Designing a minibinder against a DUF551 domain-containing protein

The target is a DUF551 domain-containing protein from Caudoviricetes, possibly a single domain of it: MITMAKVSKKQAEEVVAALKAKWPESEGYSHIDGPYLHDADHEEMRPGCWSISWEGAPVDSWAVHISCDEEFRAKHPAIHFEAMYSWCLGLYPAN

The starting design is a helical binder of 88 residues: MPPDLEGYSPEERQKVLRFRGRRRLQRELEAQGPAGIVLNILAFNSFDVAKAAFERANPGVEFTEAMYEEVQRAVQAYIDAYVERELA

A model of the two together, with the target as the first chain:
């Protein structure tokens, strides 16, 4: 039997908290903020995945930066990060 | 109102619908070919990145902060309209 790995809501919420801790100020667009965790919009993704949107984050293309940040990734070894858009990070099970 | 959001607070509904509206705009622009790719960059990036992309695509035309603000207002209007339609 093949067991599909999942990213738990708790693990996803820990990533949101880590993003806020990494970039505590937001100087982006005044109308939009974040980071916000989403699962209900992921009928286009496998169950057990999440995404995080963040508009007006302090760093351009923050999702790309996180997906390539070895230190950040090492702190969340059960999660494979992939930038879906410059403003949206996908969280997938590492296996 | 989308049925999957009926159990959400008004604040949570706004967060999800704004995400969906922004994603919809992103995908619509990506589908419009080279001009849409440039518009996508203008819509979803900082002024500095938007300026570089615009001026590369339009040699000899300066991309100003006022132009960038117009793009940002248009993006927000699109997302606001999407949310309004979804909640109607």
């Amino acid at each position: 039997m093949i067991t599909m790995a999942k990213v738990s809501k708790k693990q996803a919420e820990e990533v949101v908290a880590a993003l806020k801790a990494k970039w505590p100020e937001s100087e982006g667009y005044s109308h939009i903020d974040g980071p916000y965790l989403h699962d209900a919009d992921h009928e286009e993704m496998r169950p057990g995945c999440w995404s995080i949107s963040w508009e007006g984050a302090p760093v351009d293309s923050w999702a790309v930066h996180i997906s390539c940040d070895e230190e950040f990734r090492a702190k969340h070894p059960a999660i494979h990060f992939e930038a879906m858009y410059s403003w949206c990070l996908g969280l997938y099970p590492a296996n | 109102m989308p049925p999957d959001l009926e159990g959400y607070s008004p604040e949570e509904r706004q967060k999800v619908l704004r995400f969906r509206g922004r994603r919809r705009l992103q995908r619509e622009l990506e589908a419009q070919g080279p001009a849409g790719i440039v518009l996508n960059i203008l819509a979803f990036n900082s002024f500095d990145v938007a300026k570089a992309a615009f001026e590369r695509a339009n040699p000899g035309v300066e991309f100003t902060e006022a132009m960038y603000e117009e793009v940002q207002r248009a993006v927000q209007a699109y997302i606001d309209a999407y949310v309004e339609r979804e909640l109607a």

Every structure and outcome here is a computed prediction, untested by any assay.

The binder sits mainly on its first helix. Its F19 lies against the target's H38, D41, S53, W87 and C88, while R20, R22 and R27 form salt bridges with the target's D41, E55 and E44. Farther along, binder S46 hydrogen-bonds to target D60. Each trial mutates the working design, the best binder so far.

What do F19L and Q72I do? The variant underperforms heavily in silico and has no reliable pose. Leucine may lack the flat ring that F19 sets against the target's H38 and W87. Q72, in helix 4, had no lasting contact, but its mutation may also contribute.

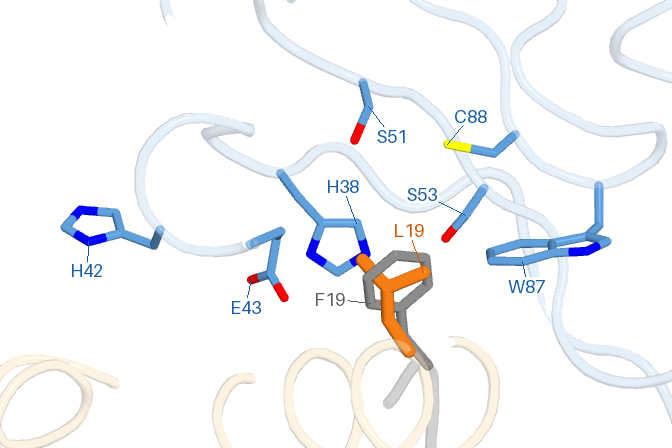
F19L near target H38, S53 and W87, with the old side chain gray, the new one orange and target residues blue. The close-ups each come from a single predicted structure, whose polar contacts are dashed; the text follows the consensus of the predictions, so the two can differ.

How about R18M with R22I? They underperform by a wide margin, leaving the pose uncertain. Both are in helix 1, where R18 had no stable contact. R22 rested on the target's W87 and paired with its E55, a salt bridge isoleucine cannot make.

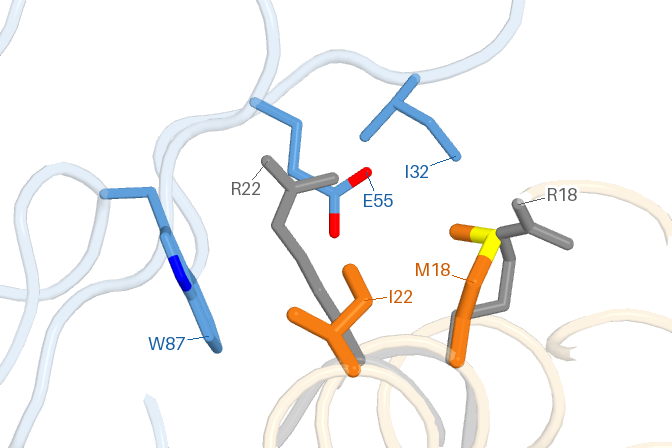
R22I and R18M on the earlier pose, with target I32, E55 and W87.

What comes of Q26E and R27K? This helix 1 pair badly underperforms, with no dependable placement. Q26 hydrogen-bonded to target W87, and R27 engaged target E44 and Y85. Glutamate adds negative charge near an acidic surface, and lysine offers fewer hydrogen bonds than arginine, so either could be costly.

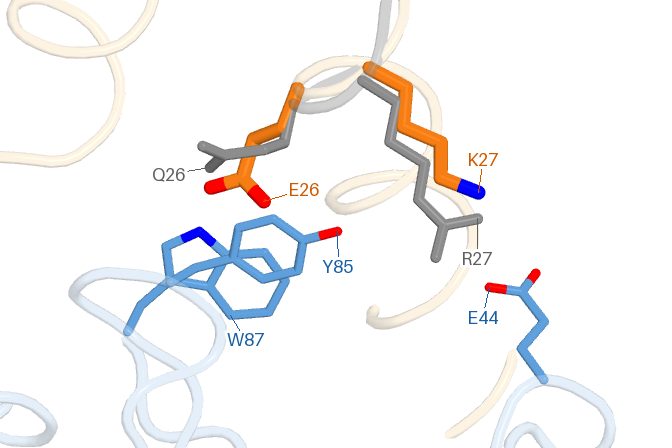
Q26E and R27K on the earlier pose, with target E44, Y85 and W87.

And R22F with R23N? The result is a large underperformance and an unresolved pose. Phenylalanine cannot pair with the target's E55, and asparagine is much shorter than the arginine that lay against its Y85.

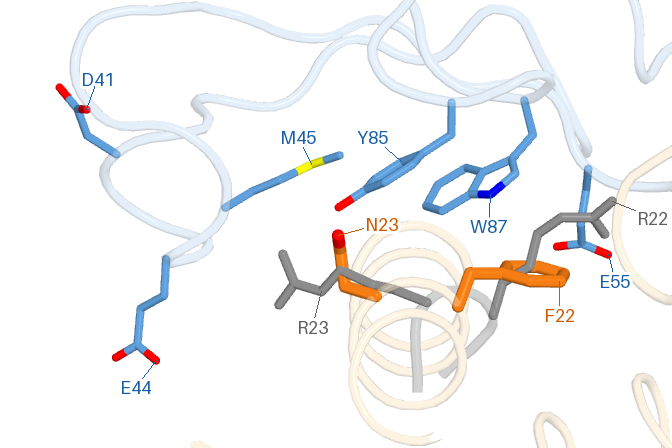
R23N and R22F near target E55, Y85 and W87.

What happens with L5I and K15R? The variant outperforms in silico and becomes the working design. Loop position 5 has no steady contact either way. In helix 1, R15 rests on target Y36 as lysine did. Its flat guanidinium group may suit the ring better, though the contacts do not establish that.

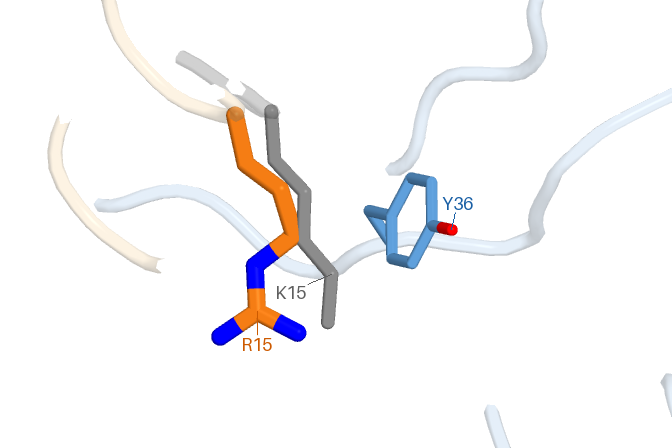
K15R beside target Y36.

How do R22L and N45D fare? They underperform sharply, and no pose is trustworthy. Leucine gives up the charge that R22 presented to target E55. Loop residue N45 only grazed target V59 and S86, but aspartate there might be repelled by the target's neighboring D60.

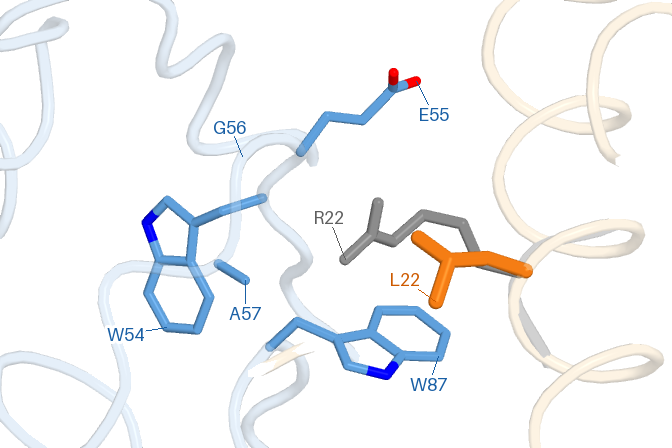
R22L on the earlier pose, with target E55 and W87.

What about F44S and N45S? Together they outperform the working design and are carried forward. F44, in helix 2, leaned on target W87 and made a backbone hydrogen bond to target S86. Both serines merely brush the area around target Y29 and D60. The binder also loses an R18 salt bridge to target E55 and R23's packing against target W87, so the contacts leave the gain unexplained.

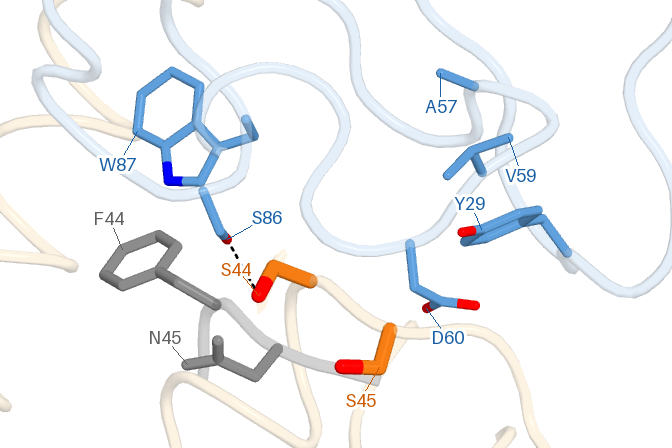
F44S and N45S near target Y29, D60, S86 and W87.

What follows from R20A and S44D? The pair underperforms greatly, without a clear pose. R20 now only skims target A40, and S44 is just as lightly engaged. Still, removing a positive charge and adding a negative one probably suits this acidic site poorly.

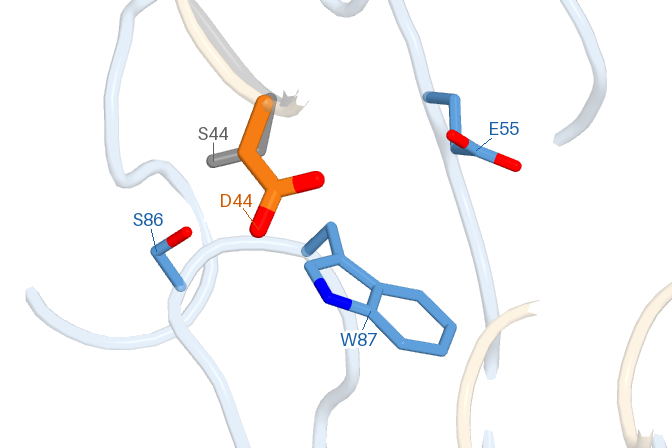
S44D on the earlier pose, with target E55, S86 and W87.

How does the binder take F19H and F47L? It underperforms severely and cannot be placed reliably. Histidine keeps a ring, but a smaller, more polar one may fit less well among the target's H38, W87 and C88. F47, in helix 3, bonded to target G28 through its backbone, which leucine could in principle do too.

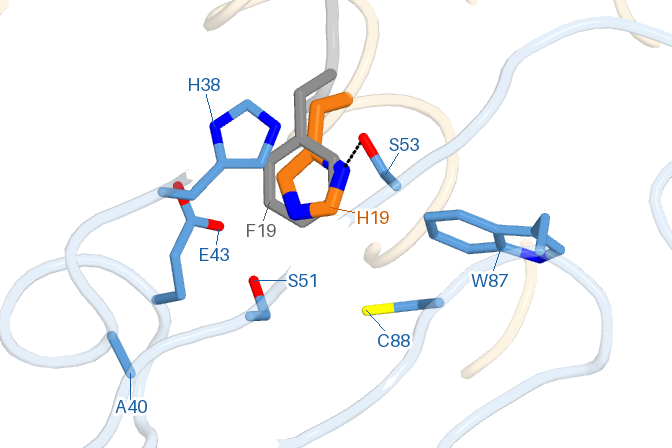
F19H near target H38, S53, W87 and C88.

What do R23K and Q76D bring? They underperform steeply, with the pose in doubt. R23 paired with target D41 and lay against target Y85, while Q76 in helix 4 touched target H31. Lysine keeps the positive charge, whereas aspartate shortens position 76 and makes it acidic.

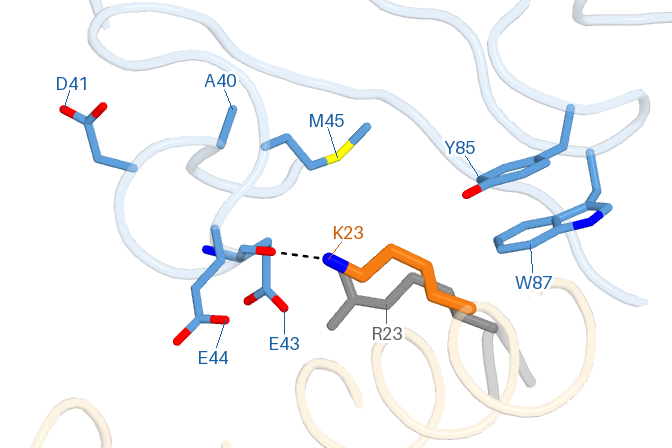
R23K near target D41, E44 and Y85.

And F19Q with S45A? This variant also underperforms by far, yielding no credible pose. S45 had only glancing contact with target Y29 and D60. The likelier cause is a flexible, polar glutamine replacing the ring seated against target H38 and W87.

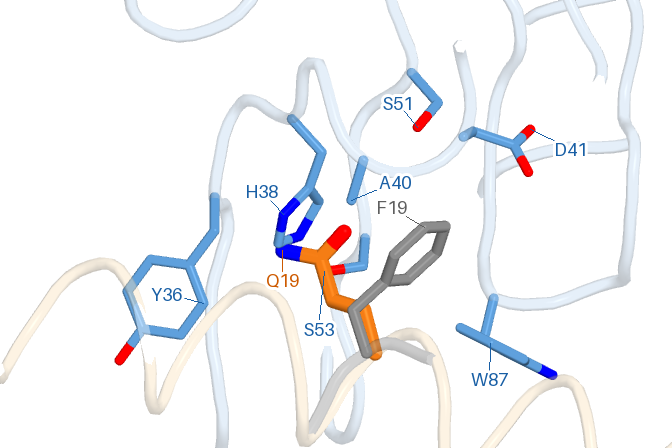
F19Q on the earlier pose, with target H38, S53 and W87.

Where do Q26A and Q72K lead? The variant underperforms heavily, and its pose shifts. Alanine loses the hydrogen bond to target W87 and scarcely reaches target Y85, and binder R27 loses its salt bridge to target E44. K72 gains packing against target Y29 and H31, and binder D4 bonds to target H42, apparently without compensating.

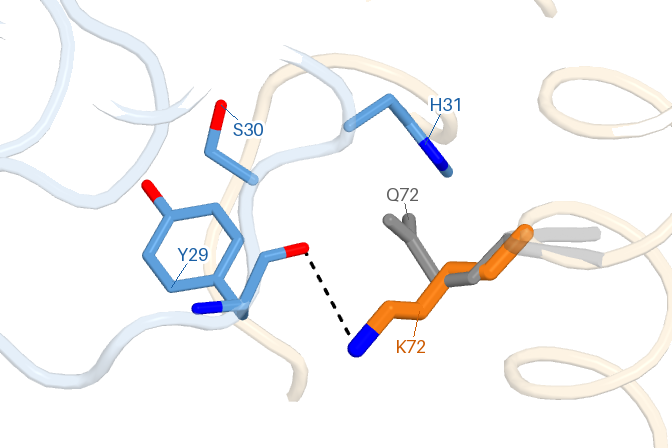
Q72K near target Y29, S30 and H31.

What is the effect of V49D and Q72A? They underperform by a long way and move the binder. V49, in helix 3, rested on target D60, and aspartate loses that contact, plausibly through repulsion. A72 hardly touches target H31. Binder R18 takes over target E55 from R22, R23 meets target W87, and R27 loses its bond to target Y85.

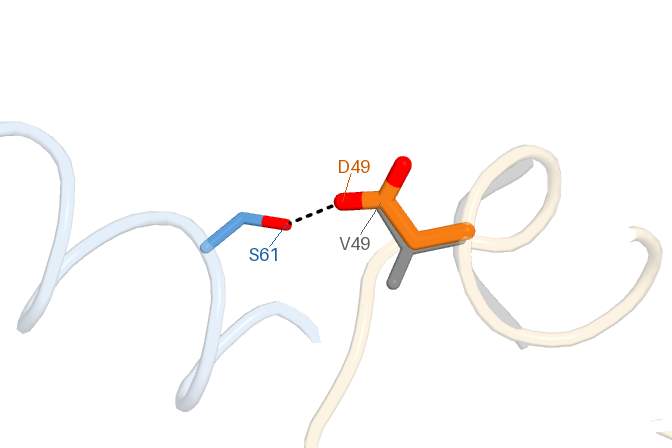
V49D near target S61, with the old binder laid onto the new pose.

How about S46L and E69W? The pair underperforms badly, leaving no convincing pose. Loop residue S46 held target D60 through both backbone and side chain, and leucine has no hydroxyl to offer. E69, in helix 4, had no regular contact, so the tryptophan's role is unclear.

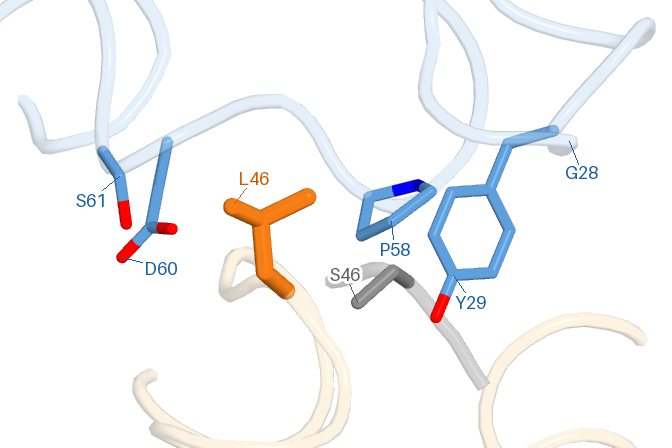
S46L near target Y29, D60 and S61.

What comes of V49F and Y68R? The variant outperforms in silico and takes over as the working design. F49 keeps the contact with target D60. In helix 4, R68 lies against target Y29, which tyrosine only grazed, possibly making a cation–π interaction. Binder R18, R22 and V75 also gain contacts at target H31 and I32. Neither mutation can be credited alone.

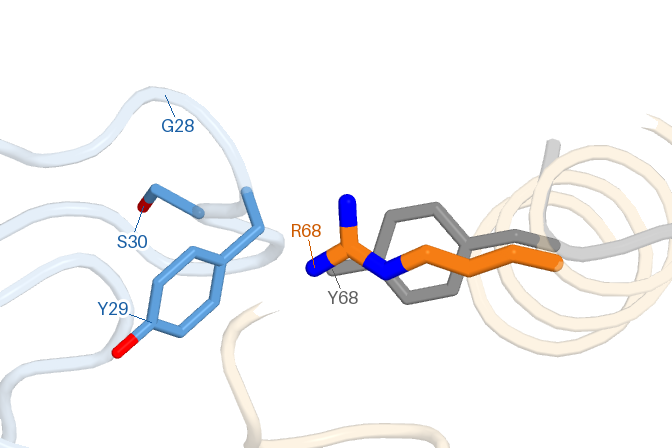
Y68R near target G28, Y29 and S30.

What happens with R23K and Q72Y? They underperform, though not drastically. K23 still rests on target Y85, while Y72 trades glutamine's hydrogen bond to target H31 for packing. That lost bond may matter. The intact pose also suggests that lysine alone did not cause the earlier failure with Q76D.

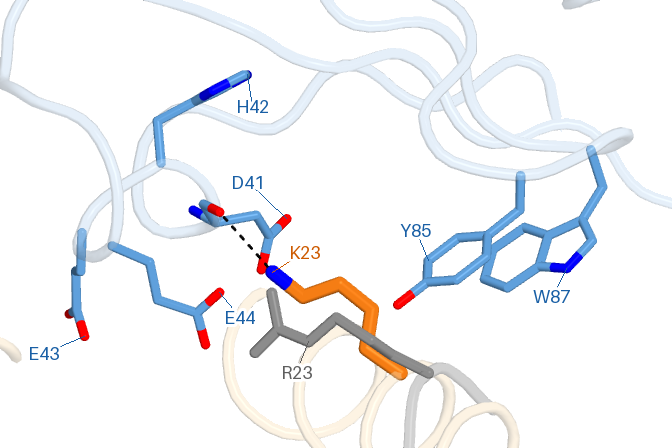
R23K near target D41, E44, Y85 and W87.

How do R22L and F49R fare? They underperform sharply, and the pose becomes unreliable. Arginine at 49 might seem a match for target D60, but it arrives with the loss of R22, which spanned target I32, E55 and W87. Its own effect cannot be separated.

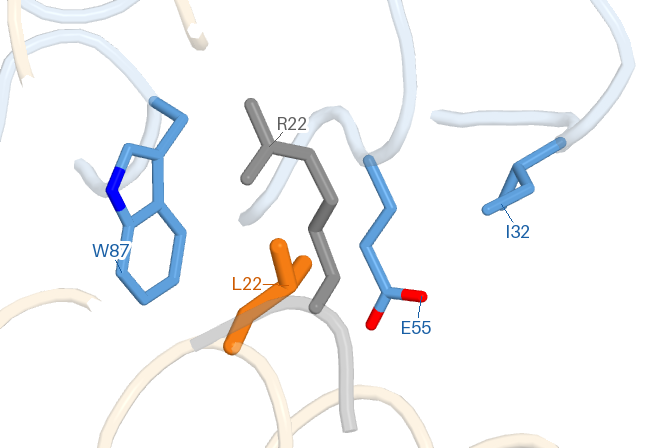
R22L near target I32, E55 and W87.

What about R18S and S45W? The variant underperforms by a large margin. W45 packs against target D60, S61 and S86 and hydrogen-bonds to the last. However, serine loses R18's bond to the target's H31 backbone, F49 leaves target D60, and Q72 now bonds to target H31 through backbone instead. The bulky ring may displace more useful contacts than it adds.

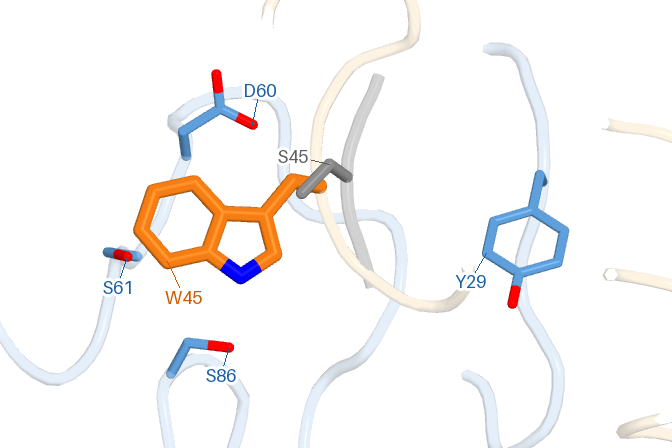
S45W near target Y29, D60, S61 and S86.

And R15I with R22V? The pair underperforms severely, with no secure pose. Short, branched side chains replace the arginines lying against target Y36 and W87, and valine cannot form the salt bridge to target E55.

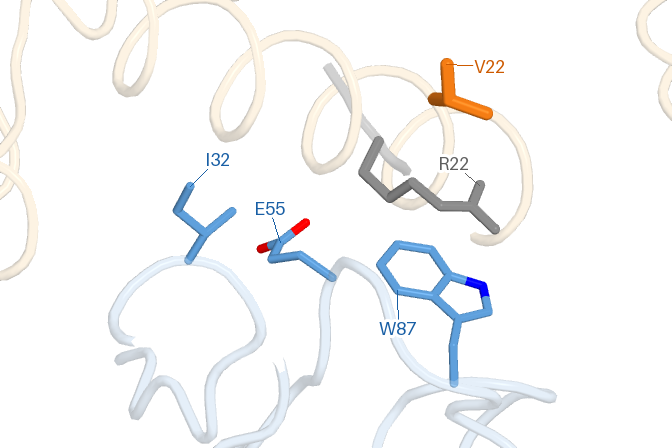
R22V on the earlier pose, with target I32, E55 and W87.

The best design carries L5I, K15R, F44S, N45S, V49F and Y68R. It far outperforms the start in silico, with a confidently predicted interface: MPPDIEGYSPEERQRVLRFRGRRRLQRELEAQGPAGIVLNILASSSFDFAKAAFERANPGVEFTEAMREEVQRAVQAYIDAYVERELA

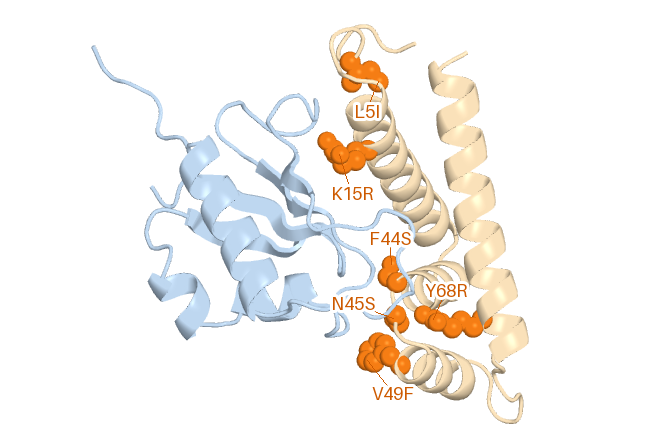
The final complex, with the target pale blue, the binder pale orange and side chains that differ from the start as orange spheres.

What does this target want from a binder? The predictions favor an arginine-rich first helix facing a surface of acidic and aromatic residues. Phenylalanine at 19 fits against the target's H38, W87 and C88, and arginine at 22 spans its I32, E55 and W87. Every variant that changed either position lost heavily, although always alongside a second mutation. Binder R15 and R23 rest on target Y36 and Y85, R20 and R27 pair with target E43 and E44, and Q26 hydrogen-bonds to target W87.

Beyond that helix, the predictions favor small polar residues at binder positions 44 to 46, with S44 bonding to target E55 and S46 to target D60. Binder F49 adds nonpolar packing at target D60, R68 covers target Y29, and Q72, V75 and R18 gather around target H31. The predictions disfavor new acidic side chains near this site, replacing the interface arginines with uncharged residues, and bulk at 45 or 46, even when it adds contacts.